The target was an anti-sigma regulatory factor (Ser/Thr protein kinase) from Chloracidobacterium: MSANVPKRIELEIPIAHDNELEAARVAEQLATEIHLGPDCLAEIKMALVEGILNAFEHSGSTIPKVRVEFAVHDEELEVVVQDFGQGFDPSERPSLRPLQRRGYGRMLMESLMDDVKYFTSPQGTRLVMKKRLPKCA

The starting binder was a nanobody, numbered here sequentially along its chain: QVQLQESGGGLVQPGGSLRLSCAASGTIVKDSVMGWYRQAPGKERELVASILFSGSTSYAESVEGRFTISRDNVKNTLYLQMNSLKPEDTAMYYCRDQLSDSWGQGTQVTVSS

Co-folded model of the target and the binder:
């Protein structure tokens, strides 16, 4: 695997039933090109879908879409899910608040990906997930 | 080898219309993530419109309601219908196959009164 492109795929996904599955299909096509094993692909798809569904819930009515970006580096897949809904002021956050989809949202993503970070503001939330590719042979 | 060839650009007055085409070979447009990008002088290239596997479409806010992306899977061709053109739409327009990271050569659109 020799493609070192910081940003590879940019999806604009309208908020609608089952549209998160479009991103999962992109992950499948990308996995074919970079030869991911089936277990690793399943983990990436599960984390991706959870992240997008959370973004659908947080988008609000002003911008009814989410942006999903994939970047493939020599040893790492980076997936970014960006919503444009109401954020919160990070300086006023008293404690971790788990994202609740199916009862285990953020913790599920953290168990499936090697790194999960949130960047939130009044203009929306940017979720960055990373998976190390050598583990995915 | 993926090859993308844009056509259909030109000079048009404000309020006019143009239809861009992107003929593809070495890739199948319905099996990839296809999009139109544009780059105005001195600005970064931006995603203007994209079409997902199901045919679901998305647009930049500045073109929503005026531009329509579509594809013809028999001709293996991507289209961008541009209506109600404004001077701010002036740019080089590029077709891109995101999975192969392939770009066309671009076609110039100039909107001038």
């Amino acid at each position: 695997m020799s493609a070192n492109v910081p940003k590879r795929i940019e999806l604009e996904i309208p908020i609608a039933h089952d549209n998160e599955l479009e991103a999962a299909r992109v992950a499948e096509q990308l996995a074919t090109e970079i030869h991911l094993g089936p277990d690793c692909l399943a983990e990436i798809k599960m984390a991706l879908v959870e992240g997008i569904l959370n973004a659908f819930e947080h988008s609000g009515s002003t911008i009814p879409k989410v942006r999903v970006e994939f970047a493939v580096h020599d040893e790492e897949l980076e997936v970014v899910v960006q919503d444009f809904g109401q954020g919160f002021d990070p300086s006023e956050r008293p404690s971790l608040r788990p994202l609740q989809r199916r009862g285990y949202g953020r913790m599920l993503m953290e168990s499936l990906m090697d790194d999960v970070k949130y960047f939130t503001s009044p203009q929306g939330t940017r979720l960055v997930m990373k998976k190390r590719l050598p583990k995915c042979a | 080898q993926v090859q993308l060839q844009e056509s259909g650009g030109g000079l048009v007055q404000p309020g006019g219309s143009l239809r861009l085409s992107c003929a593809a070979s070495g890739t199948i447009v319905k099996d990839s993530v296809m999009g139109w990008y544009r780059q105005a002088p001195g600005k970064e290239r931006e995603l203007v419109a994209s079409i997902l596997f199901s045919g679901s479409t998305s647009y930049a806010e500045s073109v929503e309601g005026r531009f329509t992306i579509s594809r013809d899977n028999v001709k293996n061709t991507l289209y961008l219908q541009m209506n109600s053109l404004k001077p701010e739409d002036t740019a080089m327009y590029y077709c891109r196959d995101q999975l192969s990271d392939s770009w066309g050569q671009g076609t110039q659109v100039t909107v001038s009164s």

The site on the target combined a strand running from K7 to P14 with a helical face carrying N19, E22, R25, V26, Q29, L30 and E33, and with K65 nearby. The binder's CDR3 lay against the early part of the strand, while CDR2 reached both its far end and the helix. All structures and binding effects here were model predictions, and experiments might show something different.

The first candidate, F53R+Q98Y written out as F53->R + Q98->Y, scored far below the starting design, its parent. The binder's F53 had rested against the target's R25, V26 and Q29, and its Q98 had hydrogen-bonded to the backbone of target E10. Arginine would replace that aromatic surface with a positive charge near R25, but the complex could not be modelled reliably, so the cause remained uncertain.

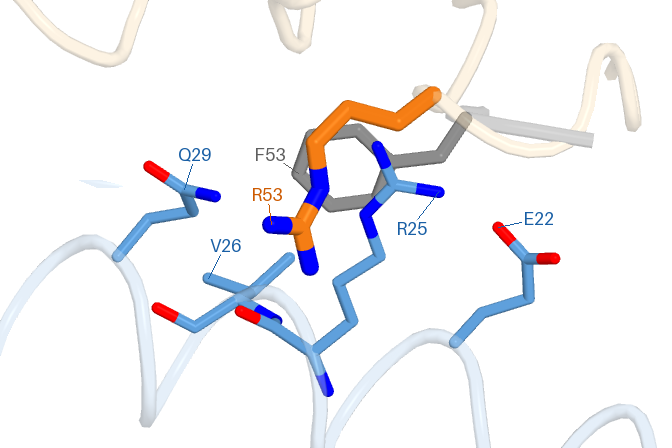
F53->R is overlaid on the parent's pose beside target E22, R25, V26 and Q29, with the old side chain gray, the new one orange and target residues blue. These views use one predicted model apiece and draw its polar contacts as dashes; the text goes by what most predictions agree on, which may be fewer bonds.

F53->R + S58->F + L99->R was a large predicted loss. Besides removing the ring at binder position 53, it enlarged a serine that sat against target E12 and put a charge in place of the leucine that met target Q29. No dependable pose emerged to separate these effects.

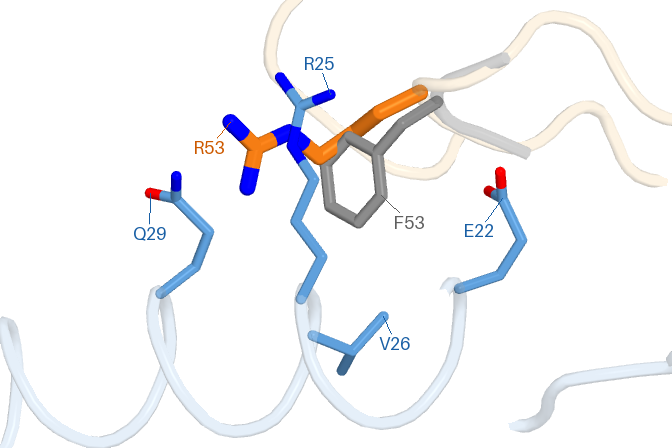
F53->R is superimposed on the parent's pose, with target E22, R25, V26 and Q29.

S58->W + D101->E was predicted to be severely damaging, and its placement was uncertain. The binder's D101 had only grazed target R8 and kept its charge as glutamate, so crowding of target E12 by the tryptophan seemed the likelier problem.

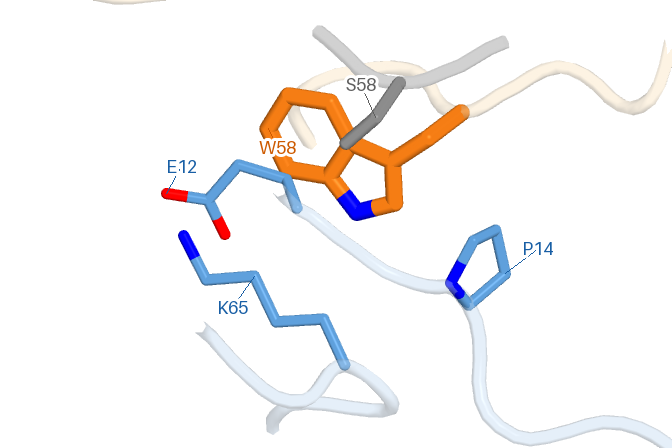
S58->W is shown with target E12, P14 and K65.

With D31->F + S56->H, the candidate was far inferior by the score. Both binder positions had been peripheral, D31 near the target's R25 and Q29, and S56 near its P14 and N19. Losing an acid beside an arginine may have mattered, but such light contacts, with no trustworthy new pose, explained little.

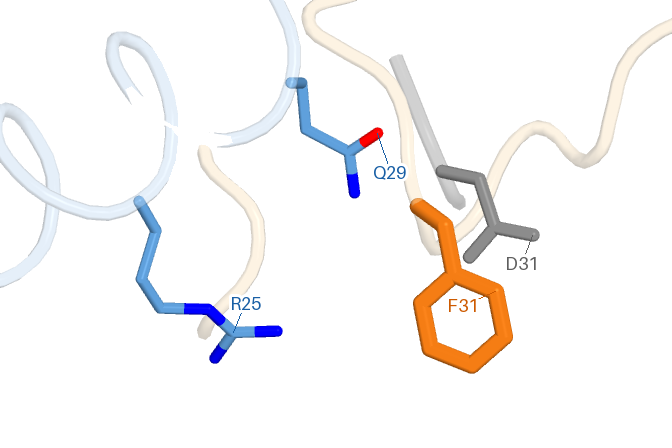
D31->F is shown with target R25 and Q29.

S58->D + L99->G fell far below the parent in score and had no well-defined binding mode. Aspartate would bring a like charge up to target E12. Glycine would remove the side chain resting on target Q29 and might loosen a backbone that had hydrogen-bonded to target R8.

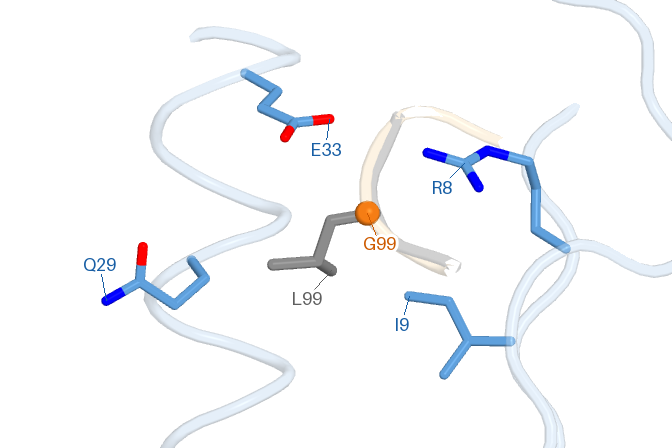
L99->G is overlaid on the parent's pose, with target R8, I9, Q29 and E33.

The pair S56->F + T57->F brought a heavy predicted loss. Both small, polar CDR2 residues had just brushed target P14. Adjacent rings might have crowded the loop, although the model offered no credible complex in which to check this.

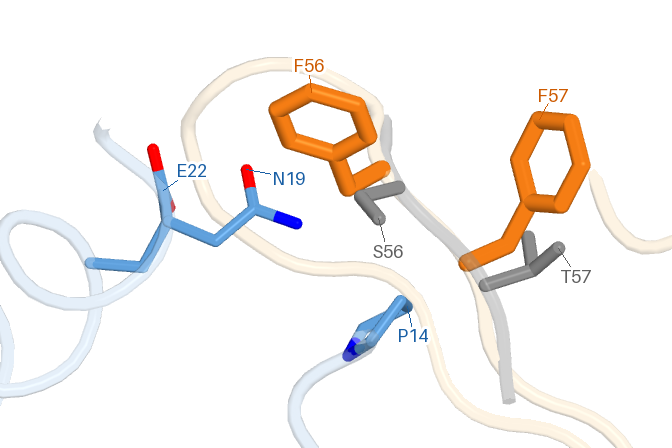
S56->F + T57->F is shown with target P14, N19 and E22.

F53->R + S58->Y + L99->R scored far below the parent, again without a reliable pose. Offering target E12 a tyrosine instead of the earlier phenylalanine did not rescue the combination, which still put arginines where hydrophobic binder residues had met the target helix.

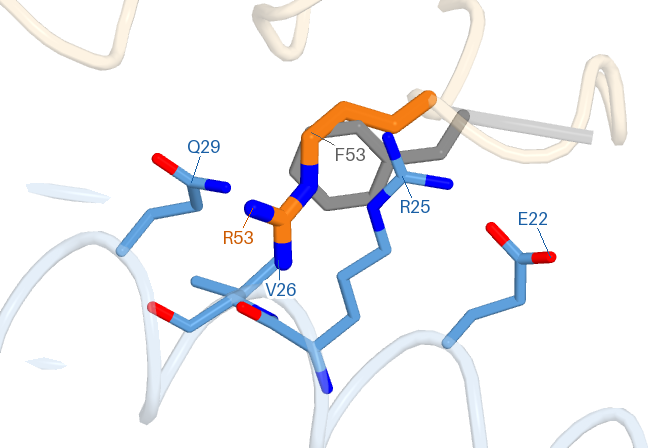
F53->R is placed on the parent's pose beside target E22, R25, V26 and Q29.

S54->N + L99->I was a predicted gain and became the parent. The binder's S54 had hydrogen-bonded to target E22 through both backbone and side chain. Asparagine kept the backbone bond, lay against E22 and reached target N19 with a new hydrogen bond, a good use for a slightly longer polar group. Isoleucine preserved the leucine's contacts with target R8 and Q29, while the bond from binder Y37 to target E10 disappeared. The N19 contact was a plausible source of the gain, though neither substitution was tested alone.

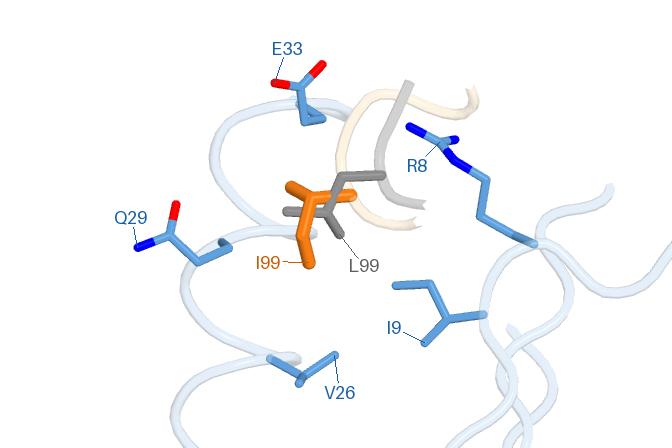
L99->I is shown with target R8, I9, V26, Q29 and E33.

L52->I + N54->Y + Q98->E was predicted to be highly damaging, and no pose could be trusted. It reshaped the binder leucine lying against target I13 and E22, removed the amide that reached target N19, and set an acid beside target E10. Any of these could have contributed.

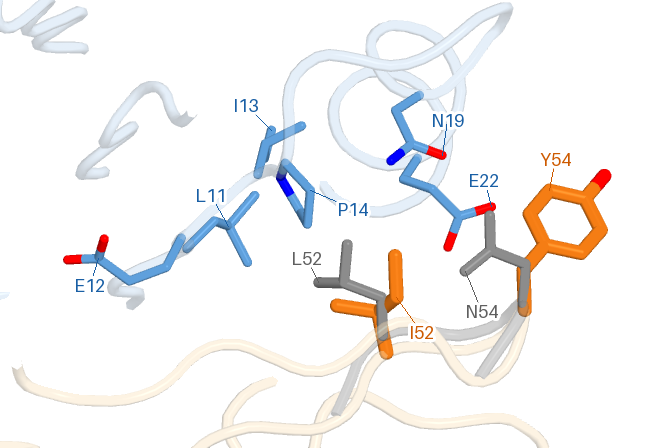
N54->Y + L52->I is overlaid on the parent's pose, with target L11, E12, I13, P14, N19 and E22.

L52->Y + S56->V was inferior by the score. Tyrosine kept the contact with target E22 and hydrogen-bonded to the backbone of target E12, but lay against L11 rather than I13. Valine added target N19 to the serine's contact with P14. Binder N54 and S58 gained hydrogen bonds to target E22 and E12 respectively, while binder D31 lost a salt bridge it had made with target R25 in the parent. The extra hydrogen bonds apparently did not make up for what was displaced.

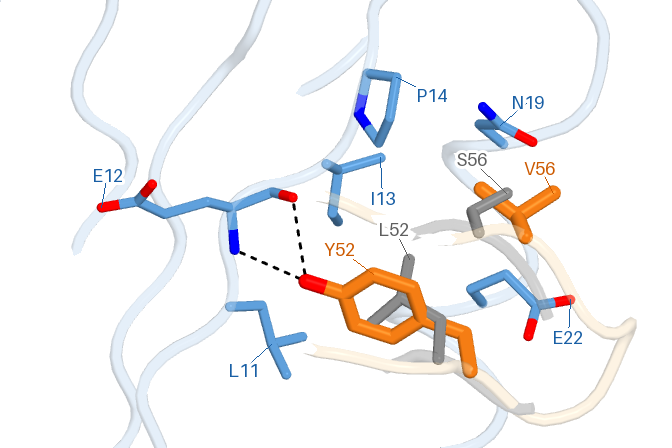
L52->Y + S56->V is shown with target L11, E12, I13, P14, N19 and E22.

A large predicted loss followed L52->K + F53->L, whose complex was left unresolved. Lysine might have paired with target E22, but it would also bring a charge toward the nonpolar target I13, and leucine offered the helix less surface than phenylalanine had.

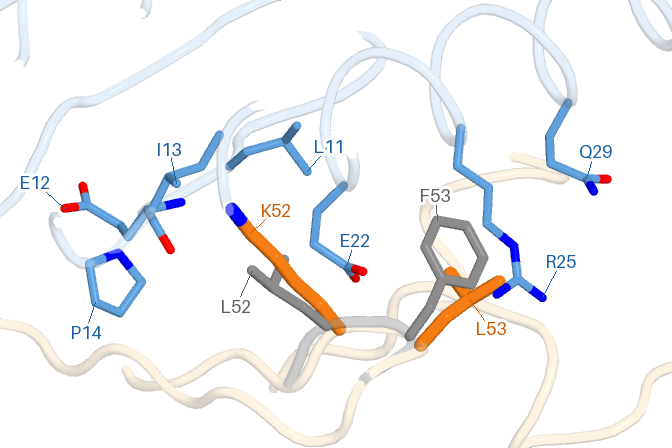
F53->L + L52->K is superimposed on the parent's pose, with target L11, E12, I13, P14, E22, R25 and Q29.

L52->P + S100->D scored far below the parent. Proline would shorten the side chain meeting target I13 and constrain the CDR2 backbone, while aspartate added an acid where serine had skimmed target R8 and E33. Without a convincing pose, both explanations remained tentative.

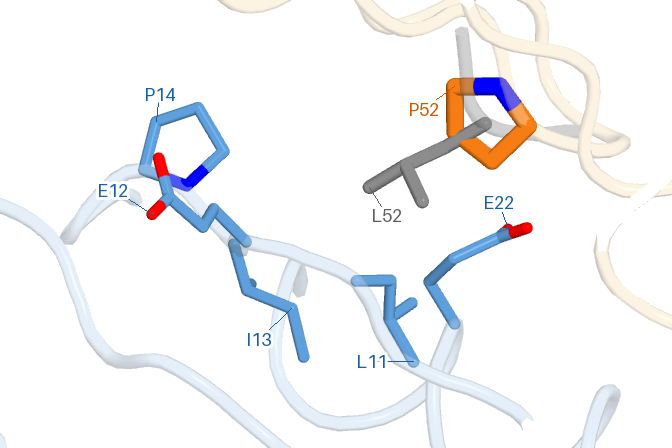
L52->P is shown with target L11, E12, I13, P14 and E22.

L52->N + S100->E was far inferior by the score. Asparagine bonded to the backbone of target E12 and still touched E22 but, like tyrosine before it, gave up I13. The new glutamate sat close to the like-charged target E33. In CDR3, the backbone bond of I99 moved from target R8 to K7, and D101 lost its contact with R8. Binder L47 and S58 gained contacts with target E12, but lost hydrophobic packing and charge repulsion probably outweighed them.

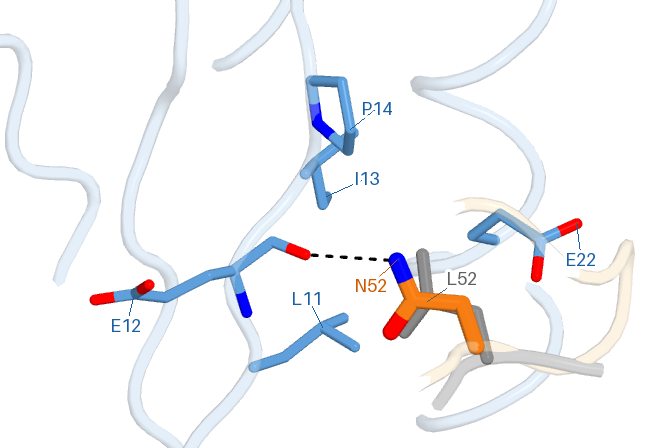
L52->N is shown with target L11, E12, I13, P14 and E22.

S50->N + I99->V was predicted to be advantageous and took over as the parent. The binder's S50 had hardly reached target E12, whereas asparagine lay against it and hydrogen-bonded to its backbone. Valine still met target Q29, with its backbone bond shifted from target R8 to K7. Binder Y37, N54 and S58 gained hydrogen bonds to target E10, E22 and E12 respectively, although binder D101 lost contact with target R8. A closer polar fit along the strand may have explained the gain, with the credit undivided between the substitutions.

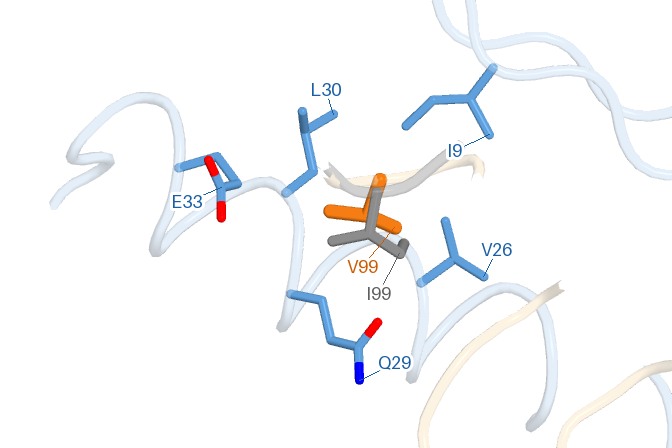
I99->V is shown with target I9, V26, Q29, L30 and E33.

T57->W + Y59->E + D101->F scored above the parent and was kept. Tryptophan only brushed target P14, as threonine had, and glutamate retained the backbone bond to target K65. The clearest change was at binder position 101, where an aspartate that scarcely reached target K7 became a ring nestled against K7, R8, I9 and L30. Covering that partly hydrophobic patch probably helped, though this substitution was not isolated. The gain came despite losing the side-chain bond from binder N54 to target E22 and the backbone bond from binder V99 to target K7.

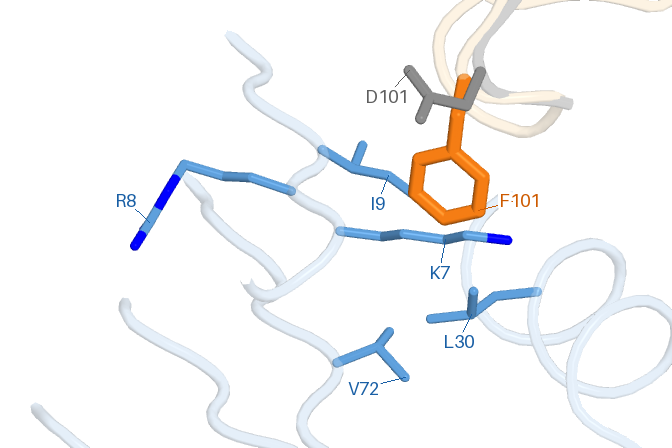
D101->F is shown with target K7, R8, I9, L30 and V72.

That candidate was the best overall, scoring far above the start with a confidently modelled interface. It carried S50->N + S54->N + T57->W + Y59->E + L99->V + D101->F: QVQLQESGGGLVQPGGSLRLSCAASGTIVKDSVMGWYRQAPGKERELVANILFNGSWSEAESVEGRFTISRDNVKNTLYLQMNSLKPEDTAMYYCRDQVSFSWGQGTQVTVSS

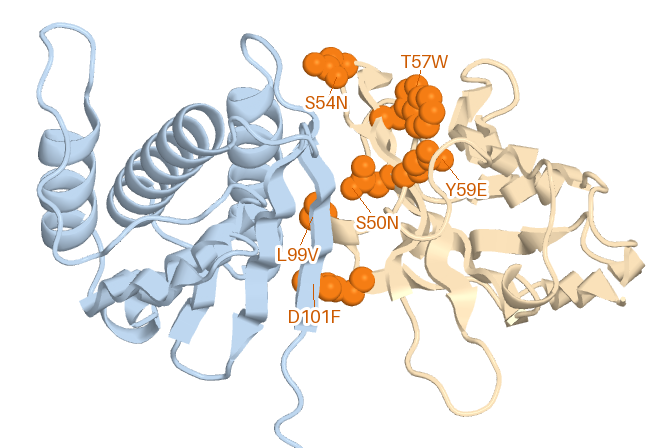
The final complex is shown with the target pale blue, the binder pale orange and side chains that differ from the start as orange spheres.

Taken together, the predictions favored hydrophobic side chains where the target's strand met its helix: binder V33 against target L11 and V26, L52 against I13, F53 across R25, V26 and Q29, a branched aliphatic residue at 99 against Q29, and F101 over I9 and L30. Around these they favored well-placed polar groups, with binder R96, Q98 and N50 bonding to the backbone of target R8, E10 and E12, Y37 and S58 engaging target E10 and E12, N54 and S56 reaching target N19, and D31 pairing with target R25.

The predictions argued against replacing binder L52 or F53, putting an aromatic or acid at 58, putting arginine or glycine at 99, and placing an acid at 100 near target E33. Because substitutions always came in combination, these warnings applied most firmly to the combinations tried.